Refining an antibody against a bacterial FeoA-like protein

The starting design is an antibody Fv modelled against the strands and neighbouring helices of its target, a bacterial ferrous iron transporter FeoA-like domain-containing protein.

Target: MNLLEAEEGKEYIVKEILTDDEELNAFLFSLGCYSGEPITVISHLKGGCVVSIKDGRYNMDTDLAKAISI

Starting design: VH: QVELVQSGAEVKKPGESLKISCKGSGYSPTSAYIGWVRQAPGKGLEWMGEIDIKHGDTEYSPSFQGQVTISADKSISTAYLQWSSLKASDTAMYYCARVFIALLTLDYWGQGTLVTVSS VL: DIALTQPASVSGSPGQSITISCTGTSSALGNWNTLSWYQQHPGKAPKLMIYEVTKRASGVSNRFSGSKSGNTASLTISGLQAEDEADYYCSSADLFTEDIVFGGGTKLTVL

Predicted starting complex, target first:
């Protein structure tokens, strides 16, 4: 399942990130958002979701949220 | 290298229409969000809104909703800012910037387009 | 209702350190990690200096640092140089509404 399918407020463990966008991959890695790390969807939005990764909040648009397997 | 190149300066009269452009290069269109920022002469920066170039989806600042139209042409990686009827108070420098959507930060900026509206 | 307040001006001498403050309303700051700083020289486009409160953008000197305490973010410039004379803007975003707000800007004068 991916982040768009996640229950709000529930902590999941990232399984893999399935995007070819090198800039986004590098950004997610810099946050510690990679396989085995916890992630929580705070709120689903019309165009994606707001997530929590370690104490930060980030906007994940629909394309990126679909690419994050949990 | 990410580069944003804006159309040239404009001198207009009240009531005229205008469409200015921002052409991006050096990044994937699938990651490209372009925002617009207004700066009136001698004043600060004001957020106007953004567009997802790939999907054409826009988000406007509440202050600018209904005041301007933001659009894009994905095939040429270009965003547009458009007025149907200019006012003297629209006189300002207009910047485009790439929006890094995860943080809503403006990490690359165009050179600006000066719009002067006077009778 | 998001609002960011900055002092209108600050000044310092070459080689000194200065700090520019950016104070937000508590309602604006639920996404405080979106706090960024921009530098704008006269007649030029703004340039991103600091993002995510403390992180320097690519190519930005380590003389620039960001911090926060409570509702106030700070940009500190150490080893002040004449080229640092510019306007500085903080910004913050509401990730849930995708609205971005700038502070009013601070003119830094290097004496």
């Amino acid at each position: 399942m991916n982040l768009l399918e996640a229950e709000e407020g529930k902590e999941y463990i990232v399984k893999e990130i399935l995007t070819d966008d090198e800039e986004l991959n590098a950004f997610l890695f810099s946050l510690g958002c990679y396989s085995g790390e916890p992630i929580t969807v705070i709120s689903h939005l019309k165009g994606g979701c707001v997530v929590s990764i370690k104490d930060g909040r980030y906007n994940m648009d629909t394309d990126l949220a679909k690419a994050i397997s949990i | 290298q990410v580069e944003l190149v804006q159309s040239g300066a404009e001198v207009k009269k009240p009531g005229e229409s205008l469409k200015i452009s921002c052409k991006g290069s050096g990044y994937s269109p699938t990651s490209a969000y372009i925002g617009w920022v207004r700066q009136a002469p001698g004043k600060g920066l004001e957020w106007m809104g953004e567009i997802d170039i790939k999907h054409g989806d826009t988000e406007y600042s509440p202050s600018f909703q209904g005041q301007v139209t933001i659009s894009a042409d994905k095939s040429i990686s270009t965003a547009y800012l458009q007025w149907s009827s200019l006012k003297a108070s629209d006189t300002a420098m207009y910047y485009c910037a790439r929006v890094f959507i995860a943080l809503l930060t403006l990490d690359y900026w165009g050179q600006g387009t000066l719009v002067t509206v006077s009778s | 209702d998001i609002a960011l307040t900055q002092p209108a001006s600050v000044s310092g001498s070459p080689g000194q350190s200065i700090t520019i403050s950016c104070t937000g309303t508590s309602s604006a700051l639920g996404n405080w990690n979106t706090l960024s700083w921009y530098q704008q020289h006269p007649g030029k486009a703004p340039k991103l200096m600091i993002y995510e409160v403390t992180k320097r953008a690519s190519g930005v000197s380590n003389r620039f640092s960001g911090s926060k305490s409570g509702n106030t973010a700070s940009l500190t410039i150490s080893g002040l140089q004449a080229e640092d004379e510019a306007d500085y803007y903080c910004s913050s975003a509401d990730l849930f509404t995708e609205d971005i707000v700038f502070g009013g800007g601070t003119k830094l004068t290097v004496l």

Binder residues carry H: for the heavy chain or L: for the light, numbered sequentially along each chain, while target residues have no prefix. All structures and outcomes here are computed predictions, with no experiment to confirm them.

The heavy CDR3 loop lies against F27 on a target helix and pairs its backbone with strand residue N59. The light chain covers the strand surface around V50, R57 and Y58, while other heavy-chain residues meet the acidic E23, D61 and D63. This design is the current lead until a variant beats it.

Round 1. L:L95 rests against V50, R57 and Y58, and L:F96 against I42, S43 and V50. Does L to E at position L:95, with F to S at position L:96, favour binding or disfavour it? Result: it strongly disfavours predicted binding. L:E95 forms a salt bridge with R57, but both positions lose their packing. The charge pair probably cannot repay so much lost hydrophobic contact.

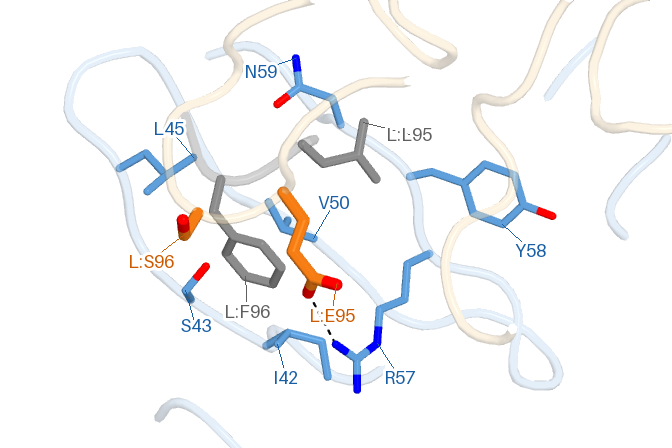
L to E at L:95 and F to S at L:96 near I42, V50, R57 and Y58, with old side chains gray, new ones orange and target residues blue. Each close-up shows one of several predicted models, with close polar atoms joined by dashes; the description keeps to bonds found in a majority of the models.

Round 2. H:K54 pairs with D63, while L:N33 touches G56 and R57 and hydrogen-bonds to the R57 backbone. Is K to R at position H:54, with N to D at position L:33, likely to gain or lose affinity? Result: it is predicted to lose affinity. The salt bridge and hydrogen bond survive, but L:D33 loses the packing. Either replacement could be responsible.

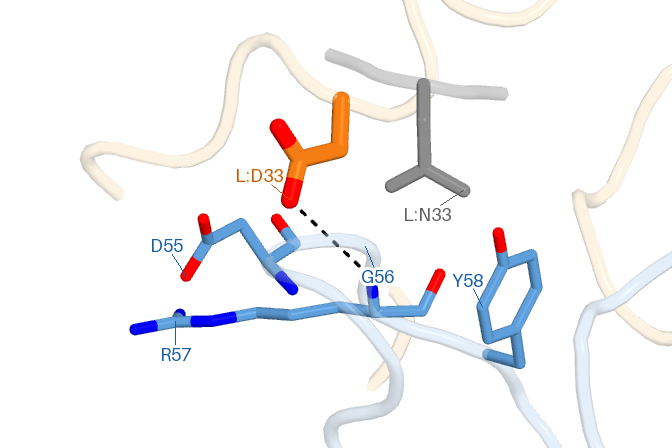
N to D at L:33, beside G56 and R57.

Round 3. H:F100 leans on F27, and L:N33 on G56 and R57. Is F to L at position H:100, with N to T at position L:33, favourable or unfavourable? Result: unfavourable for modelled binding. Both keep their contacts and L:T33 adds Y58, though L:G30 loses a hydrogen bond to R57. The contacts offer no clear explanation.

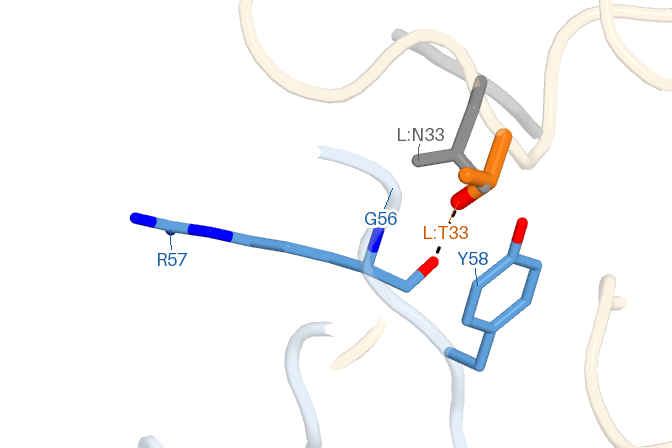
N to T at L:33, beside G56, R57 and Y58.

Round 4. H:S31 grazes D21, and L:E98 hydrogen-bonds to N59. With S to R at position H:31 and E to R at position L:98, does the binder hold on any differently? Result: yes, it is predicted to hold on better, and both replacements are carried forward. H:R31 sits loosely by D21, E23 and L24, while L:R98 bonds to N59 and the G47 backbone. Added positive charge plausibly suits this acidic target.

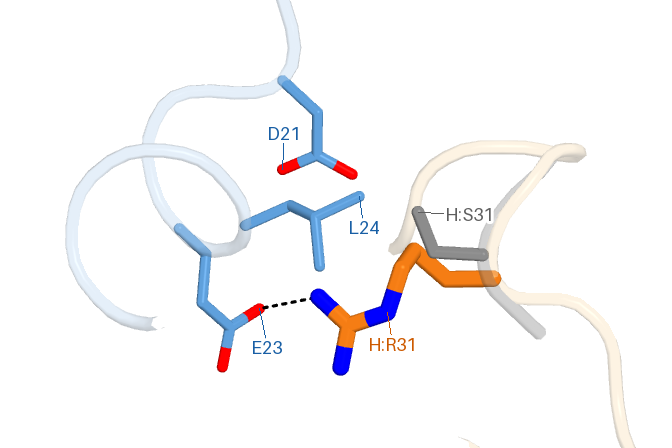
S to R at H:31, near D21, E23 and L24.

Round 5. L:N33 meets G56 and R57, and L:R98 bonds to G47 and N59. Does N to D at position L:33, with R to Y at position L:98, favour binding or disfavour it? Result: it disfavours computed binding. L:D33 has no lasting contact, and L:Y98 touches L45 and keeps the N59 bond but releases G47. Lost backbone bonds and a more negative binder may both contribute.

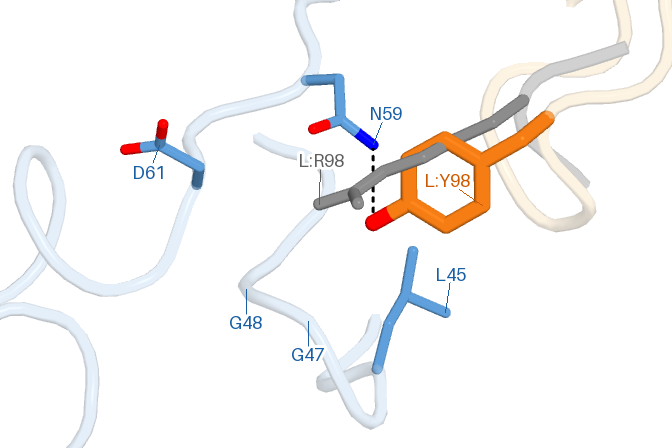
R to Y at L:98, near L45, G47 and N59.

Round 6. H:Y33 lies against D61 and hydrogen-bonds to it, while L:L95 touches V50, R57, Y58 and N59. Is Y to S at position H:33, with L to I at position L:95, likely to gain or lose affinity? Result: a loss is expected. H:S33 appears too short to reach D61, and L:I95 packs against only V50 and R57, keeping a backbone bond to N59. The acidic H:D52 also ends up near D61, possibly adding repulsion.

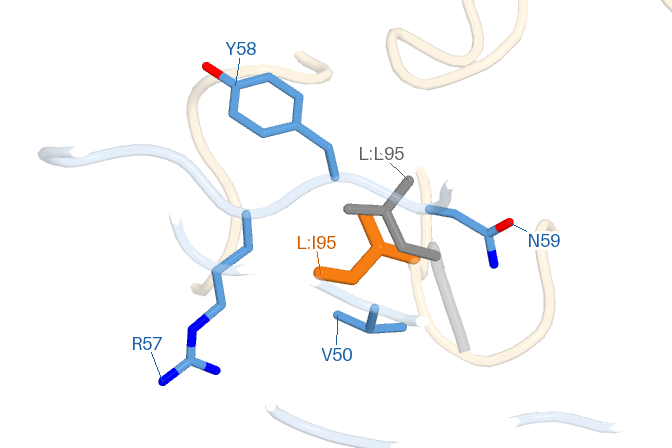
L to I at L:95, near V50, R57 and Y58.

Round 7. H:A102 touches F27 and pairs backbones with N59, while L:L29 has no regular target partner. Is A to L at position H:102, with L to I at position L:29, favourable or unfavourable? Result: favourable for predicted binding, so both join the current lead. H:L102 keeps the same contacts and L:I29 stays off the target. H:I101 gains a backbone bond to N59 as L:L95 loses one, and H:R98 loses its salt bridge to E23. Leucine may fill the space beside F27 better, but the contacts do not establish this.

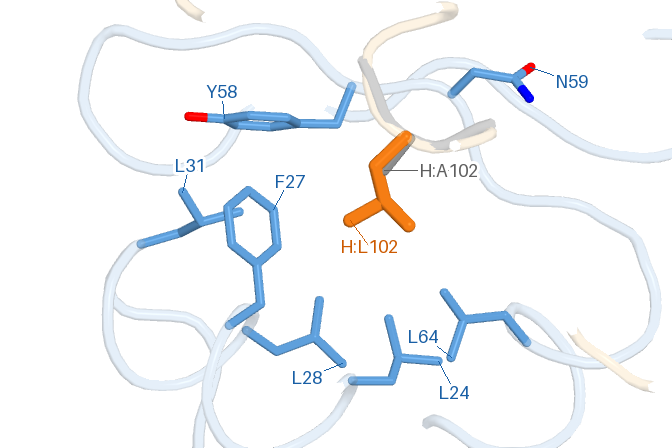
A to L at H:102, near F27, L28, Y58 and N59.

Round 8. H:R31 now forms salt bridges with D21 and E23, and L:N33 still meets G56 and R57. With R to F at position H:31 and N to H at position L:33, does the binder hold on any differently? Result: yes, its modelled hold weakens. H:F31 settles against L24 and L64, and L:H33 against Y58. These contacts seem a poor exchange for the salt bridges and the bond to the R57 backbone.

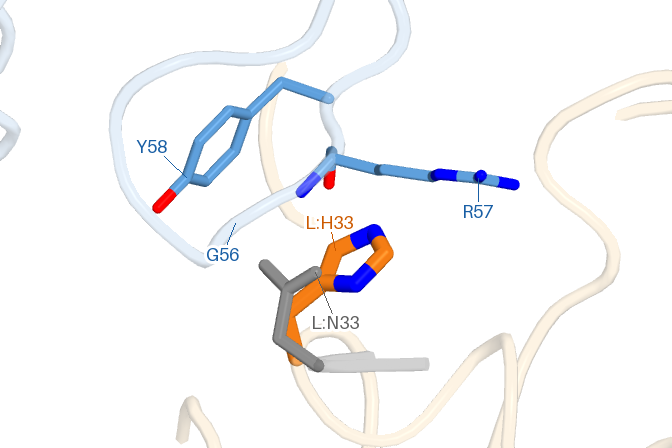
N to H at L:33, beside G56, R57 and Y58.

Round 9. H:L102 contacts F27 and N59, and L:N33 contacts G56 and R57. Does L to M at position H:102, with N to D at position L:33, favour binding or disfavour it? Result: neither, by prediction, so the current lead stays. H:M102 additionally reaches L28, Y58 and L64, while L:D33 only skims the target. A gain at one site may offset a loss at the other.

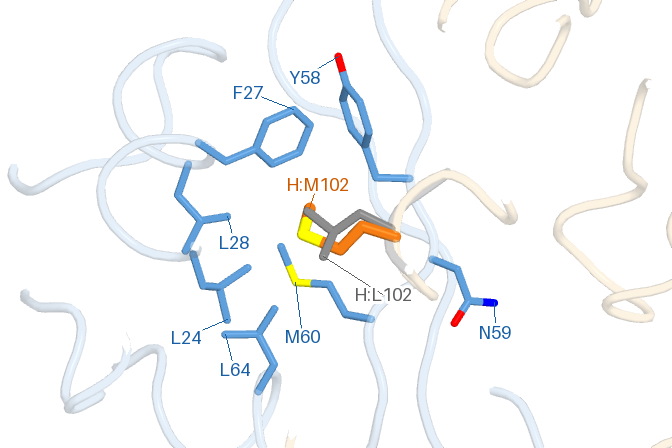
L to M at H:102, near F27, L28, Y58 and L64.

Round 10. H:T30 brushes D21, and L:R98 bonds to G47 and N59. Is T to N at position H:30, with R to K at position L:98, likely to gain or lose affinity? Result: likely neither; predicted affinity holds, and the pair is not kept. H:N30 grazes D61 and D63, while L:K98 keeps the charge without the hydrogen bonds. Those bonds therefore look dispensable.

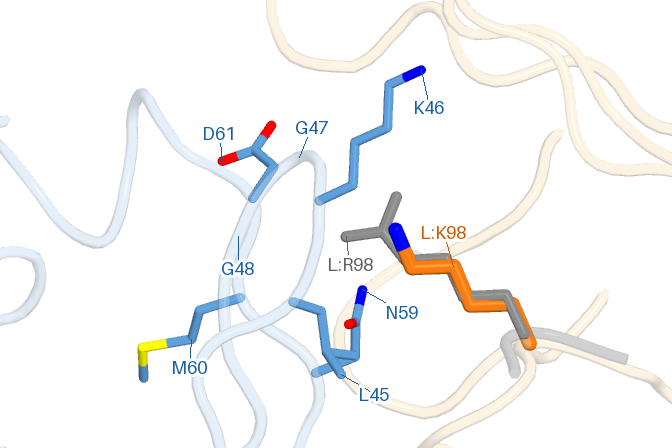
R to K at L:98, near L45, G47 and N59.

Round 11. H:L103 lies against F27 and Y58, and L:L95 against V50, R57 and Y58. Is L to A at position H:103, with L to D at position L:95, favourable or unfavourable? Result: highly unfavourable for computed binding. H:A103 falls out of contact, L:D95 trades its packing for a salt bridge with R57, and L:E52 loses its hydrogen bond to Y58. Stripping nonpolar cover from Y58 and its neighbours is a likely cause.

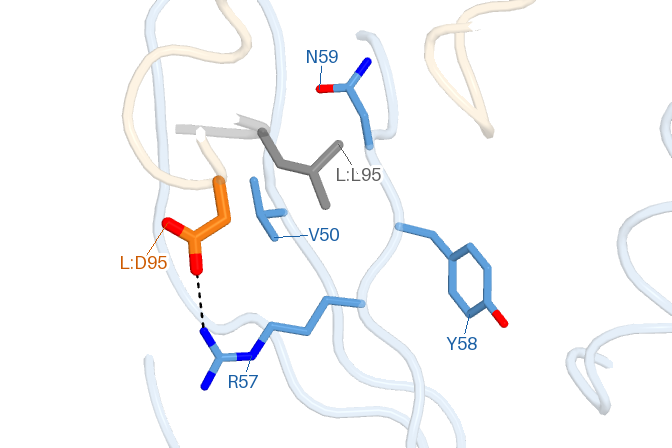
L to D at L:95, near V50, R57 and Y58.

Round 12. H:L102 touches F27 and pairs backbones with N59, while L:L95 covers V50, R57 and Y58. With L to D at position H:102 and L to I at position L:95, does the binder hold on any differently? Result: yes, its predicted hold is far weaker. H:D102 stays by F27 but loses the backbone bond, and L:I95 bonds to N59 but misses Y58. Placing a charge in nonpolar surroundings is probably costly, though that effect is not isolated.

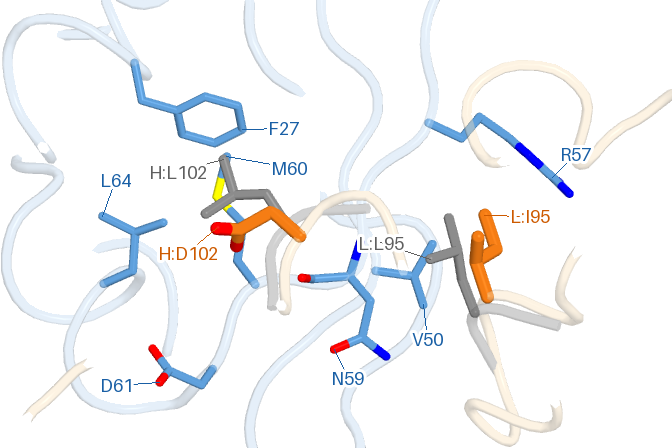
L to D at H:102 and L to I at L:95, near F27, V50, R57 and N59.

Round 13. H:Y33 hydrogen-bonds to D61, and L:N33 to the R57 backbone. Does Y to L at position H:33, with N to F at position L:33, favour binding or disfavour it? Result: it disfavours modelled binding. H:L33 loses touch with the target, while L:F33 lies across D55, G56 and R57. Neither new side chain can make the old hydrogen bond, which may explain the decline.

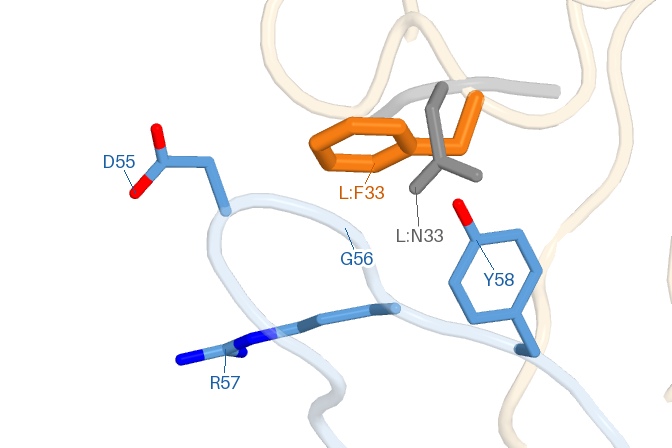
N to F at L:33, beside D55, G56 and R57.

Round 14. H:L103 touches F27 and Y58, and L:R98 bonds to G47 and N59. Is L to V at position H:103, with R to Y at position L:98, likely to gain or lose affinity? Result: affinity is expected to hold, and the current lead stays. H:V103 retains only Y58, and L:Y98 rests against N59. A smaller hydrophobic residue at H:103 may suffice if it still reaches Y58.

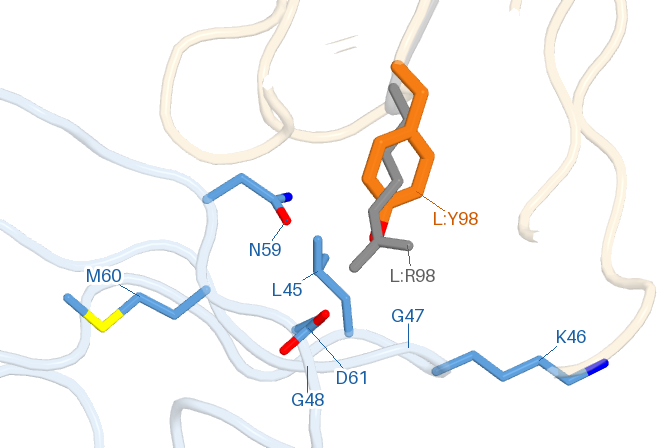
R to Y at L:98, near G47 and N59.

Round 15. H:L102 meets F27 and N59, and L:L95 meets V50, R57 and Y58. Is L to W at position H:102, with L to N at position L:95, favourable or unfavourable? Result: very unfavourable for predicted binding. H:W102 adds L24, M60 and L64, but L:N95 makes only a backbone bond to N59, and L:N33 loses its bond to R57. Lost packing at L:95 again looks costly, although tryptophan's bulk could also hurt.

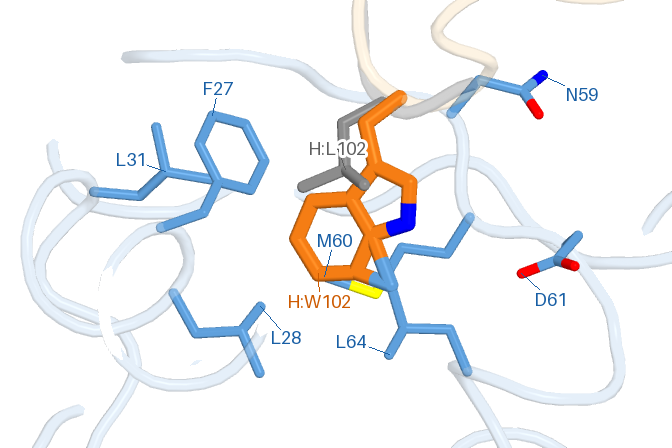
L to W at H:102, near F27, M60 and L64.

Round 16. H:I101 bonds through its backbone to N59, and L:N33 contacts G56 and R57. With I to N at position H:101 and N to D at position L:33, does the binder hold on any differently? Result: not really, by prediction, and neither replacement is kept. H:N101 bonds to N59, while L:D33 keeps the bond to the R57 backbone and adds a salt bridge to that residue. Aspartate's behaviour here seems to depend on the rest of the design.

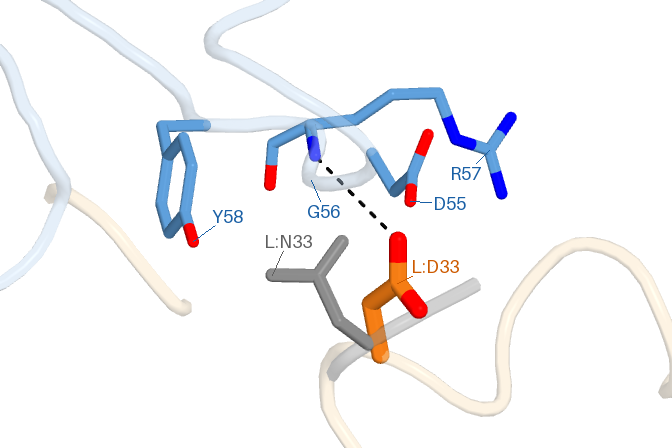
N to D at L:33, beside D55, G56 and R57.

Round 17. H:R31 pairs with D21 and E23, and H:F100 leans on F27. Does R to K at position H:31, with F to Y at position H:100, favour binding or disfavour it? Result: it strongly disfavours computed binding. H:Y100 still touches F27, but H:K31 has no lasting contact, and L:N33 loses its packing. Arginine's reach may matter beyond its charge, though the added tyrosine hydroxyl could share the blame.

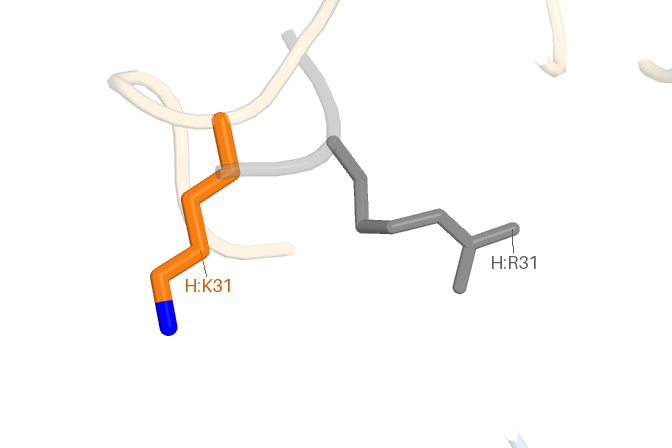
R to K at H:31, with the old binder laid onto the new pose and no target residue near enough to draw.

Round 18. H:P29 has no regular target partner, and H:F100 touches F27. Is P to S at position H:29, with F to E at position H:100, likely to gain or lose affinity? Result: a gain is predicted, and both replacements are kept. H:E100 still lies against F27, and H:S29 stays off the target. H:S28 now bonds to D21, H:R31 trades D21 for L24, and H:R98 regains E23. Removing proline may let the loop settle better, but the two effects cannot be separated.

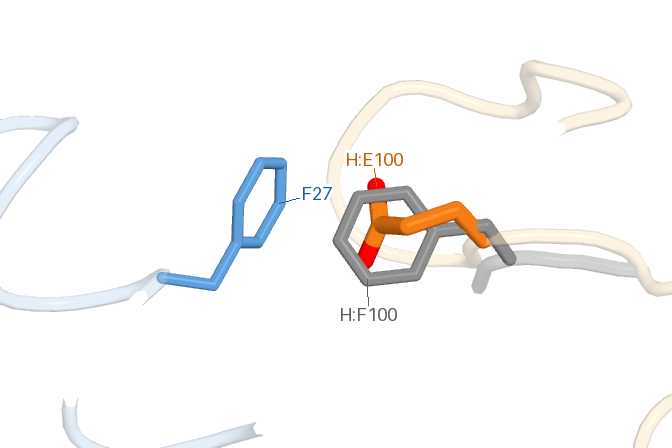
F to E at H:100, beside F27.

The best design combines the replacements of rounds 4, 7 and 18: H:S29, H:R31, H:E100, H:L102, L:I29 and L:R98. It is predicted to bind far better than the start, with a confidently modelled interface.

Final design: VH: QVELVQSGAEVKKPGESLKISCKGSGYSSTRAYIGWVRQAPGKGLEWMGEIDIKHGDTEYSPSFQGQVTISADKSISTAYLQWSSLKASDTAMYYCARVEILLLTLDYWGQGTLVTVSS VL: DIALTQPASVSGSPGQSITISCTGTSSAIGNWNTLSWYQQHPGKAPKLMIYEVTKRASGVSNRFSGSKSGNTASLTISGLQAEDEADYYCSSADLFTRDIVFGGGTKLTVL

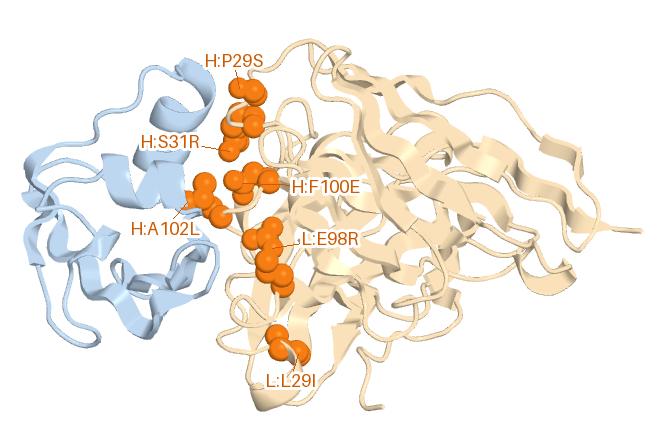
The final complex, with the target pale blue, the binder pale orange and side chains that differ from the start as orange spheres.

Because replacements come in pairs, lessons about single positions remain inferences. The predictions favour a hydrophobic centre: leucine at L:95 against V50, R57 and Y58, with L:F96 alongside; leucine or perhaps methionine at H:102, touching F27 and pairing backbones with N59; and leucine or valine at H:103 against Y58.

Around that centre they favour polar partners: arginine at H:31 by E23, tyrosine at H:33 for D61, and asparagine at L:33 for the R57 backbone. Position L:98 tolerates several side chains, and H:100 need not be aromatic. The predictions argue against polar or charged residues at L:95, aspartate at H:102, shrinking H:33 or H:103 out of reach, and trading the hydrogen bond at L:33 for a ring.